Reshaping a minibinder for a STAS domain protein

A glutamine stands among the leucines on one face of our target, a polar side chain in largely oily surroundings. The target is a STAS domain-containing protein from Alkalispirochaeta, and the sequence we use may be just one domain of it.

Here is the target: MARAEIQDQDGVRTVVVRGGVTLGDADELYSLFGRALEQGAGTTLRVDTREMTFADLSFVQLLLALAREAASRSISLDMVSVAGDVLEEALRELGCTQFFRPSPGGGGGR

And here is our starting minibinder, 63 residues long: MPMNHEKALKIFIEEHGKGKDPEERGKAQLEFLKRAAKKTAPNTKLYKLVEKYTDIVKKEMGL

In silico complex, binder last:
């Protein structure tokens, strides 16, 4: 069963998602994502998926919806993940990795 | 506040075809829909949407 929460620490808001996310969890998680963007999110929202155990198309759709809403509010998403986690696998299997890459680390523009 | 799964699916389909010639667009969209079917539980509303749009894209390609 999925568990998600909003953490506000040191002026940075993080949505932490744990467990397996299935279609049955989508509406509740979508509502939580909306709340995370409304209550003083600042200019960056972190999304931490490192403790997820399952992700499928329904979760990737939730991330798309979150990314589009955040962008409309000029809020950047900062994905906190680990290599080989269930989100990375789902994104790769769906061919969607290019839609959710974290901001580039190197700052120097050319 | 329910998520609009159909709208989200249509966005992914469009994005997979963006910037491609019409023939390559349909091929990329069908490839995504095949992958989406594998990453969606059968007998769900979302799986039925994936099947619906697979049929639509095939029809647009003349298949």
């Amino acid at each position: 069963m999925a568990r998600a929460e909003i953490q506000d620490q040191d002026g940075v808001r993080t949505v932490v998602v744990r467990g397996g996310v299935t279609l049955g969890d989508a509406d509740e998680l979508y509502s939580l994502f909306g709340r995370a963007l409304e209550q003083g999110a600042g200019t960056t929202l972190r999304v931490d998926t490192r403790e997820m155990t399952f992700a499928d198309l329904s979760f990737v759709q939730l991330l798309l919806a979150l990314a589009r809403e955040a962008a409309s509010r000029s809020i950047s998403l900062d994905m906190v993940s680990v290599a080989g986690d269930v989100l990375e696998e789902a994104l790769r299997e769906l061919g969607c990795t290019q839609f959710f890459r974290p901001s580039p680390g190197g700052g120097g523009g050319r | 506040m329910p998520m609009n799964h159909e709208k989200a699916l249509k966005i992914f389909i469009e994005e997979h075809g963006k910037g491609k010639d019409p023939e390559e667009r349909g091929k990329a969209q069908l490839e995504f829909l095949k992958r989406a079917a594998k990453k969606t539980a059968p007998n769900t509303k979302l799986y039925k949407l994936v099947e619906k749009y697979t049929d639509i894209v095939k029809k647009e390609m003349g298949l």

Structures and outcomes alike are computed rather than measured, with each mutation's effect inferred from how a structure prediction model rates the interface.

That glutamine is the target's Q61, and the binder's M3, H5, A8, F12 and L46 all gather around it. The binder's first helix also reaches the target's L64 and F99, while its second lies against E93 and L94. We compare each variant with the reference, meaning the best design so far, which for now is the starting sequence.

We begin with H5F, in the binder's first helix. The histidine rests against the target's L23 and hydrogen bonds to Q61. Predicted binding is essentially unchanged, and we keep the histidine. The phenylalanine gives up the hydrogen bonds but touches L23, A26, S58 and Q61, so broader packing may make up for the lost polar contacts.

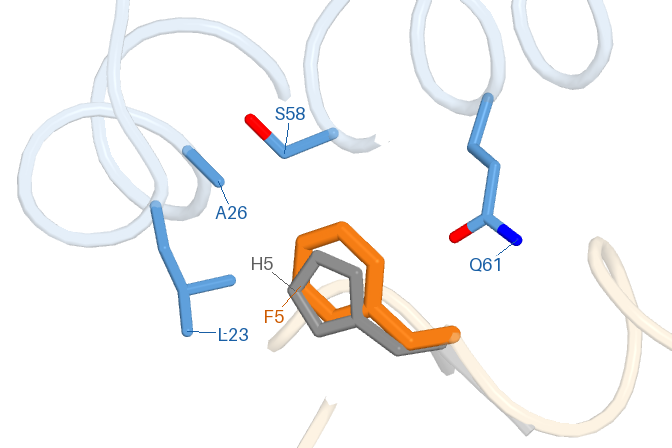
H5F is shown with the old side chain in gray, the new one in orange, and the target's L23, A26, S58 and Q61 in blue. The close-ups each come from a single predicted structure, whose polar contacts are dashed; the text follows the consensus of the predictions, so the two can differ.

Next is L46Q, in the third helix, where the leucine nestles among the target's L23, L57, S58 and Q61. Predicted affinity decreases sharply. The glutamine still touches L57 and hydrogen bonds to Q61, but it leaves L23 and S58, and the binder's H5 loses its own bonds to Q61. An amide is probably a poor partner for the two target leucines.

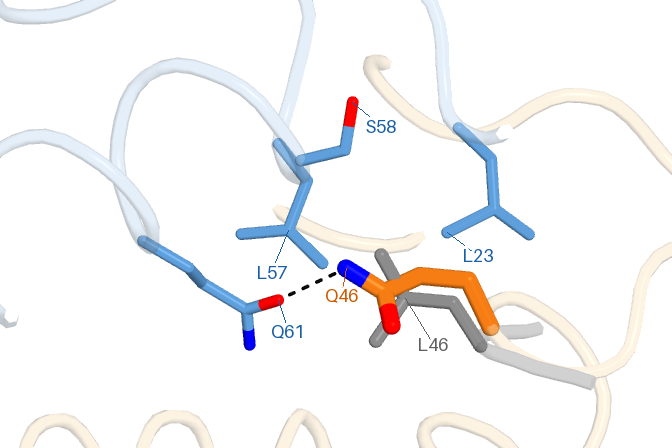
L46Q is shown among the target's L23, L57, S58 and Q61.

L9F enlarges a first-helix leucine that only grazes the target's L57 and Q61. This variant scores far below the reference. The binder can no longer be placed reliably on the target, so we have no new contacts to read. The ring may simply lack room, though that is a guess.

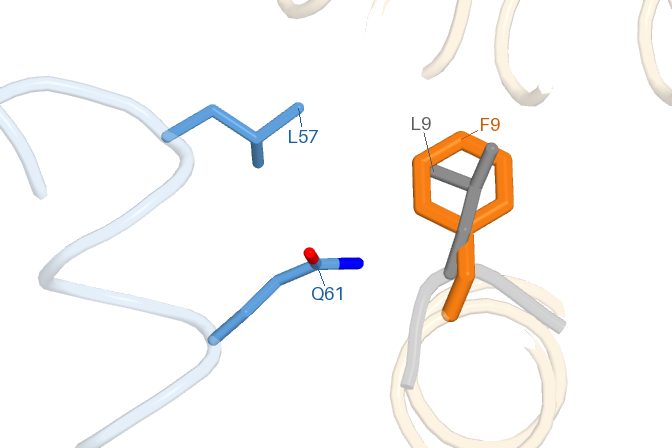
L9F is shown beside the target's L57 and Q61.

With L46S, a small polar residue replaces the leucine that meets the target's L23, L57, S58 and Q61. Predicted binding is greatly reduced. Serine hydrogen bonds to S58 and Q61 but reaches neither leucine, and the binder's M3 loses its hold on D27, Y30 and Q61. Again, new hydrogen bonds appear not to repay the loss of nonpolar packing at this position.

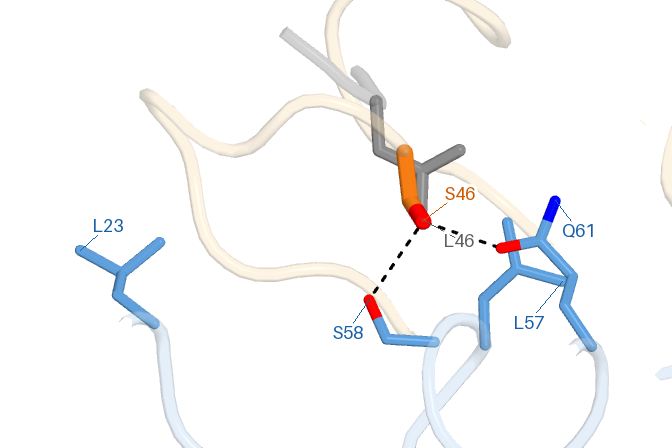
L46S is shown with the target's L23, L57, S58 and Q61.

F12A removes a ring from the first helix, one that contacts the target's V60, Q61, L64, C96 and F99. Predicted affinity is lower. The alanine just brushes L64, and the binder's I11 loses its contact with that residue. A salt bridge appears between the binder's E15 and the target's R68, along with other new contacts, but these seem too little to offset an uncovered hydrophobic patch.

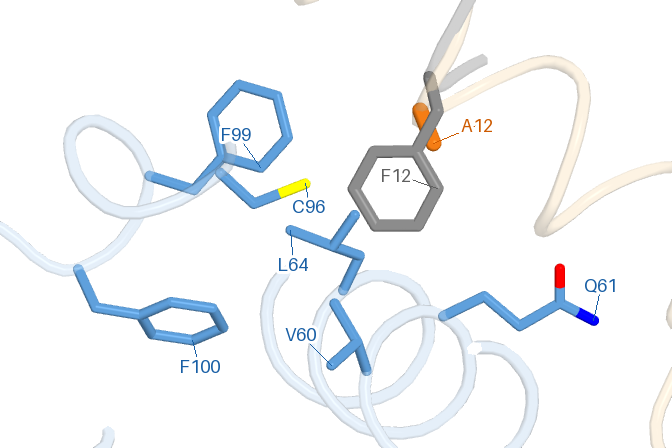
F12A is shown against the target's V60, Q61, L64, C96, F99 and F100.

Now take P2V, in the binder's opening loop, where the proline makes only glancing contact with the target's D27 and Y30. The variant scores below the reference. Valine merely skims Y30, and the contacts do not explain the drop. Perhaps proline's restricted backbone helps to set the shape of this loop.

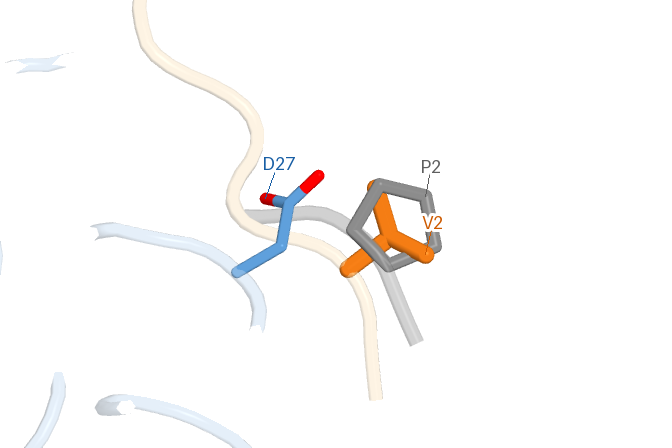
P2V is shown near the target's D27.

T44M sits in the loop before the third helix, where the threonine leans on the target's L23. Predicted affinity is much lower, and no dependable arrangement of the complex emerges. A short, branched side chain may suit this loop better than a long, flexible one, but we have no contacts to check that against.

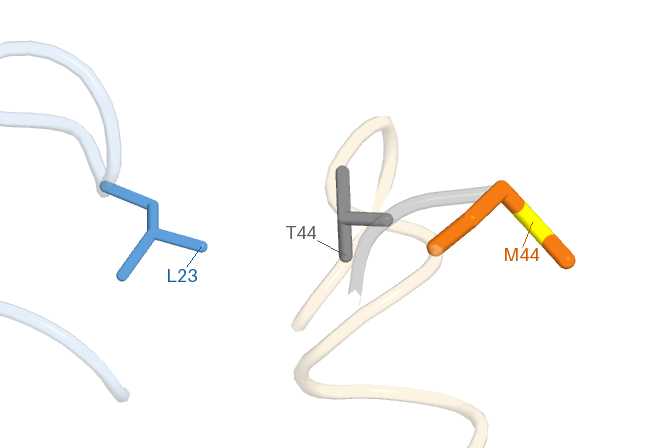
T44M is shown next to the target's L23.

L46M keeps a hydrophobic residue where leucine meets the target's L23, L57, S58 and Q61. Predicted binding is strongly reduced. The binder's placement becomes too uncertain to interpret, but the result suggests that being oily is not enough here, and that leucine's branched shape matters too.

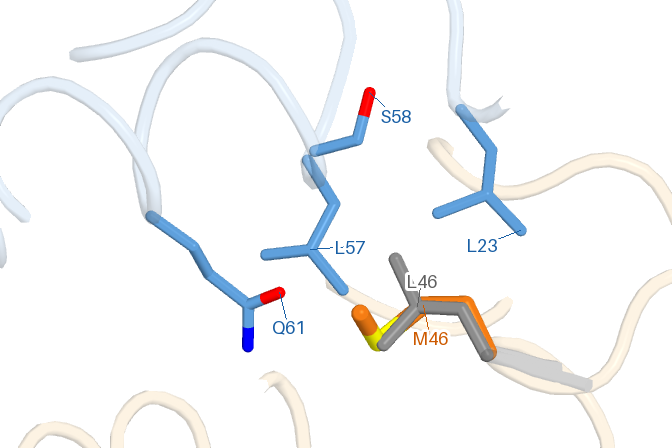
L46M is shown amid the target's L23, L57, S58 and Q61.

Over in the second helix we have K39F. The lysine lies along the target's A90, E93 and L94, forms a salt bridge with E93, and hydrogen bonds to the backbone of A55, while its own backbone bonds to that of L57. Predicted affinity decreases. Phenylalanine preserves the packing and the L57 bond but loses the salt bridge and the A55 bond. Lysine's charged tip is therefore likely to be part of its value.

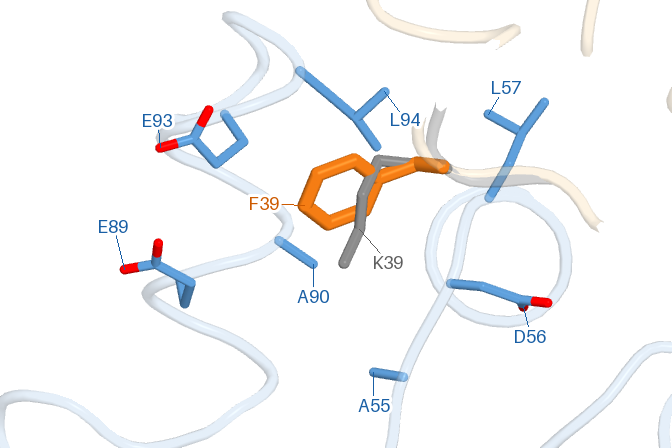
K39F is shown with target residues including A55, L57, A90, E93 and L94.

Our reference is still the starting design when we come to M3F. This loop methionine lies against the target's Y30, Q61, L62 and A65, and its backbone hydrogen bonds to D27. Predicted affinity increases, and this variant becomes the reference. Phenylalanine has exactly the same partners, so the contacts alone don't explain the gain. A rigid ring plausibly fills the space beside Y30 more snugly than a flexible chain.

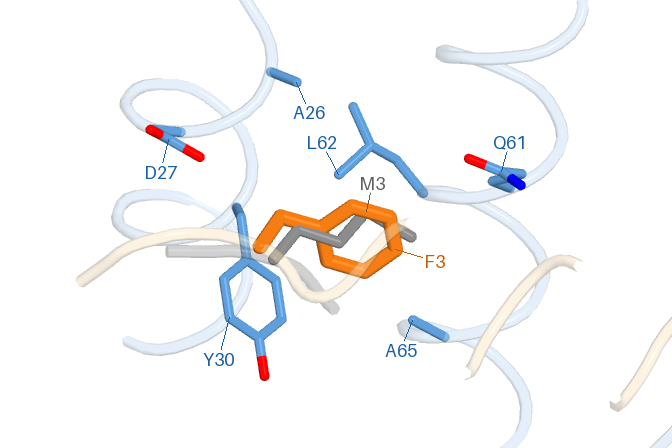
M3F is shown among the target's A26, D27, Y30, Q61, L62 and A65.

With F3 carried forward, A8N changes a first-helix alanine that sits against the target's Q61. Predicted binding is reduced. The asparagine makes only faint contact with Q61 and A65, while the binder's H5 loses its bonds to Q61 and its I11 comes away from L64. The larger, polar side chain may keep the helix from settling close to the target.

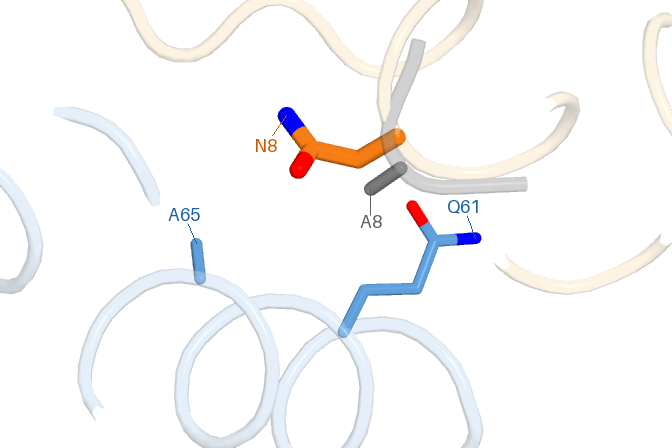
A8N is shown beside the target's Q61 and A65.

L46V shortens the branched side chain that spans the target's L23, L57, S58 and Q61. It scores below the reference. Valine holds on to both leucines but no longer reaches S58 or Q61. Retaining that nonpolar contact may be why it costs less than the earlier replacements here, though those were made before M3F.

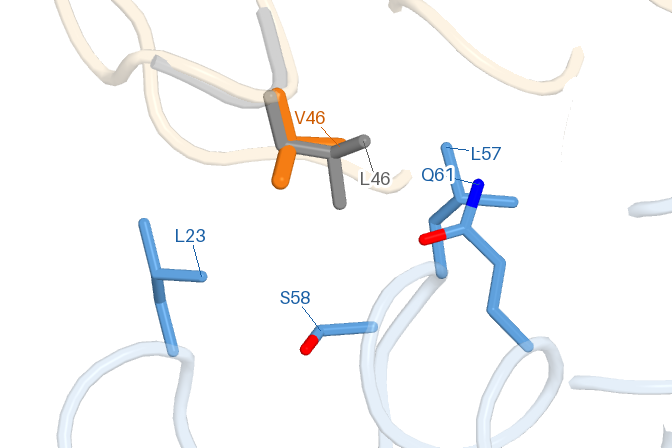
L46V is shown with the target's L23, L57, S58 and Q61.

F3W puts a bigger ring where phenylalanine touches the target's Y30, Q61, L62 and A65. Predicted affinity decreases steeply. Tryptophan keeps all those partners and the backbone bond to D27, and even adds packing against A26 and D27, but the binder's L46 loses touch with Q61. The extra bulk may disturb how the binder sits. Notice that touching more of the target need not mean a better fit.

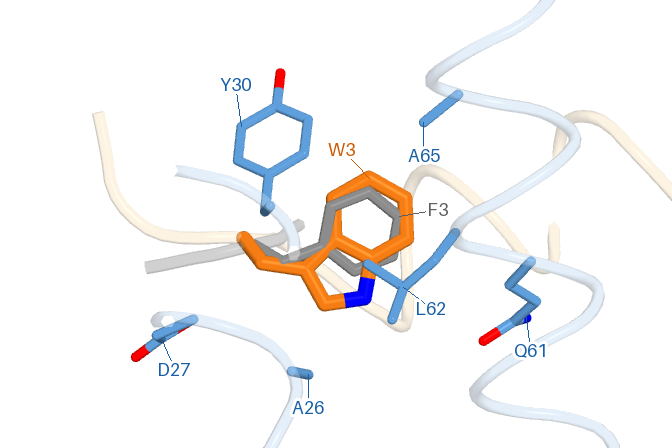
F3W is shown among the target's A26, D27, Y30, Q61, L62 and A65.

R35K exchanges one positive residue for another in the second helix, where arginine rests on the target's E93 and L94. Predicted binding is about unchanged, and the reference keeps its arginine. Lysine touches the same pair, suggesting that either long side chain can serve. The binder's F32 loses contact with C96, and its K39 loses the bond to A55, at no evident cost.

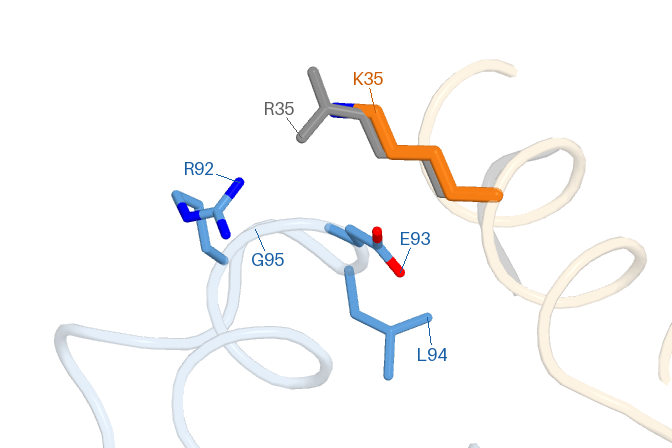
R35K is shown alongside the target's R92, E93, L94 and G95.

K39R makes the opposite exchange, at the lysine that bonds to the target's A55, L57 and E93 and lies along A90 and L94. Predicted affinity is lower. Arginine keeps those bonds and adds a salt bridge to E89, so the contacts offer no clear explanation. Taken with K39F, this suggests that the site favors lysine's slimmer shape as well as its charge.

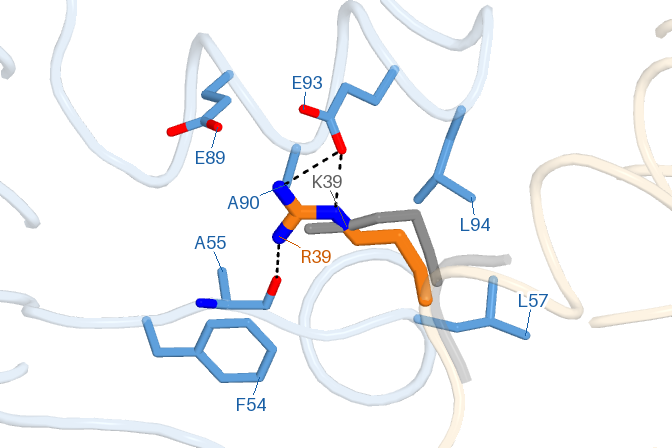
K39R is shown with target residues including A55, L57, E89, A90, E93 and L94.

M1S changes the binder's very first residue, a methionine that hardly reaches the target's D27 and Y30. Predicted binding is improved, and S1 joins F3 in the reference. The serine only brushes Y30, so no new contact accounts for the gain. A small polar residue may just be more comfortable at the edge of the interface.

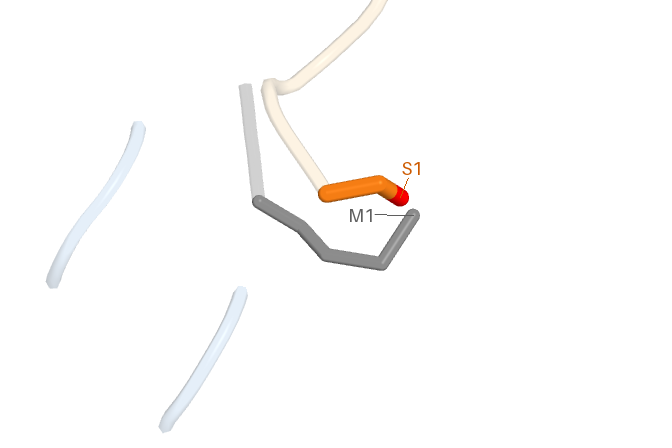
M1S is shown with no target residue close enough to be drawn.

On this background we revisit L46V, with the leucine still contacting the target's L23, L57, S58 and Q61. The variant scores below the new reference. Valine again touches only L23 and L57, and this time the binder's H5 also loses its backbone bond to Q61. In both backgrounds, valine seems too short to span the site.

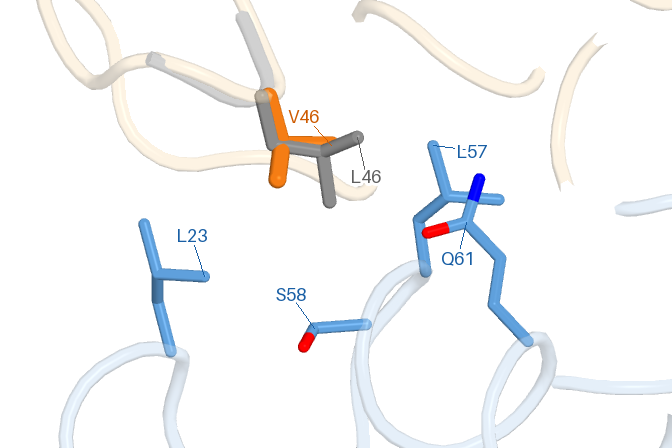
L46V in the design carrying S1 and F3 is shown with the target's L23, L57, S58 and Q61.

The best design overall therefore carries M1S and M3F. Its predicted affinity is far higher than that of the start, and its interface is modelled with confidence.

Here is its sequence: SPFNHEKALKIFIEEHGKGKDPEERGKAQLEFLKRAAKKTAPNTKLYKLVEKYTDIVKKEMGL

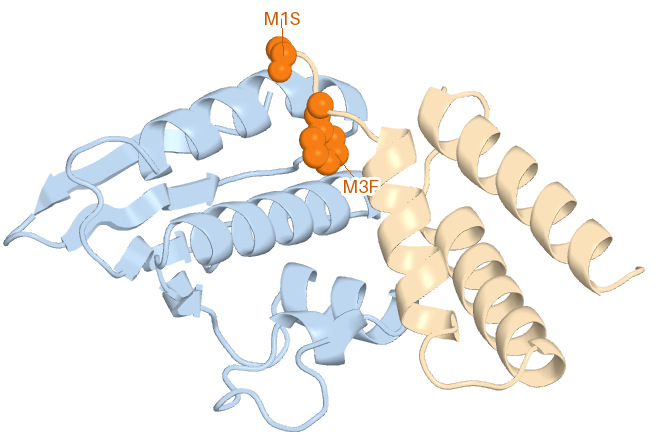
The whole final complex is shown with the target in pale blue, the binder in pale orange, and the changed side chains, S1 and F3, as orange spheres.

So what does this target want from a binder? The predictions favor closely fitted nonpolar side chains around its Q61. At binder position 3, beside the target's Y30 and L62, they prefer phenylalanine to methionine and strongly disfavor tryptophan. At position 46 they favor leucine, reaching from the target's L23 and L57 to S58 and Q61, over every polar, shorter or unbranched replacement tried. They also favor phenylalanine at 12, covering the target's V60, L64, C96 and F99, and lysine at 39, paired with its E93.

Around those anchors, the predictions favor serine at binder position 1 and proline at 2, and they argue against the larger residues tried in place of A8, L9 and T44. There is some freedom at 5, which accepts histidine or phenylalanine, and at 35, which accepts arginine or lysine. Above all, they warn against trading well-fitted leucine packing for hydrogen bonds, or adding bulk just to touch more of the target.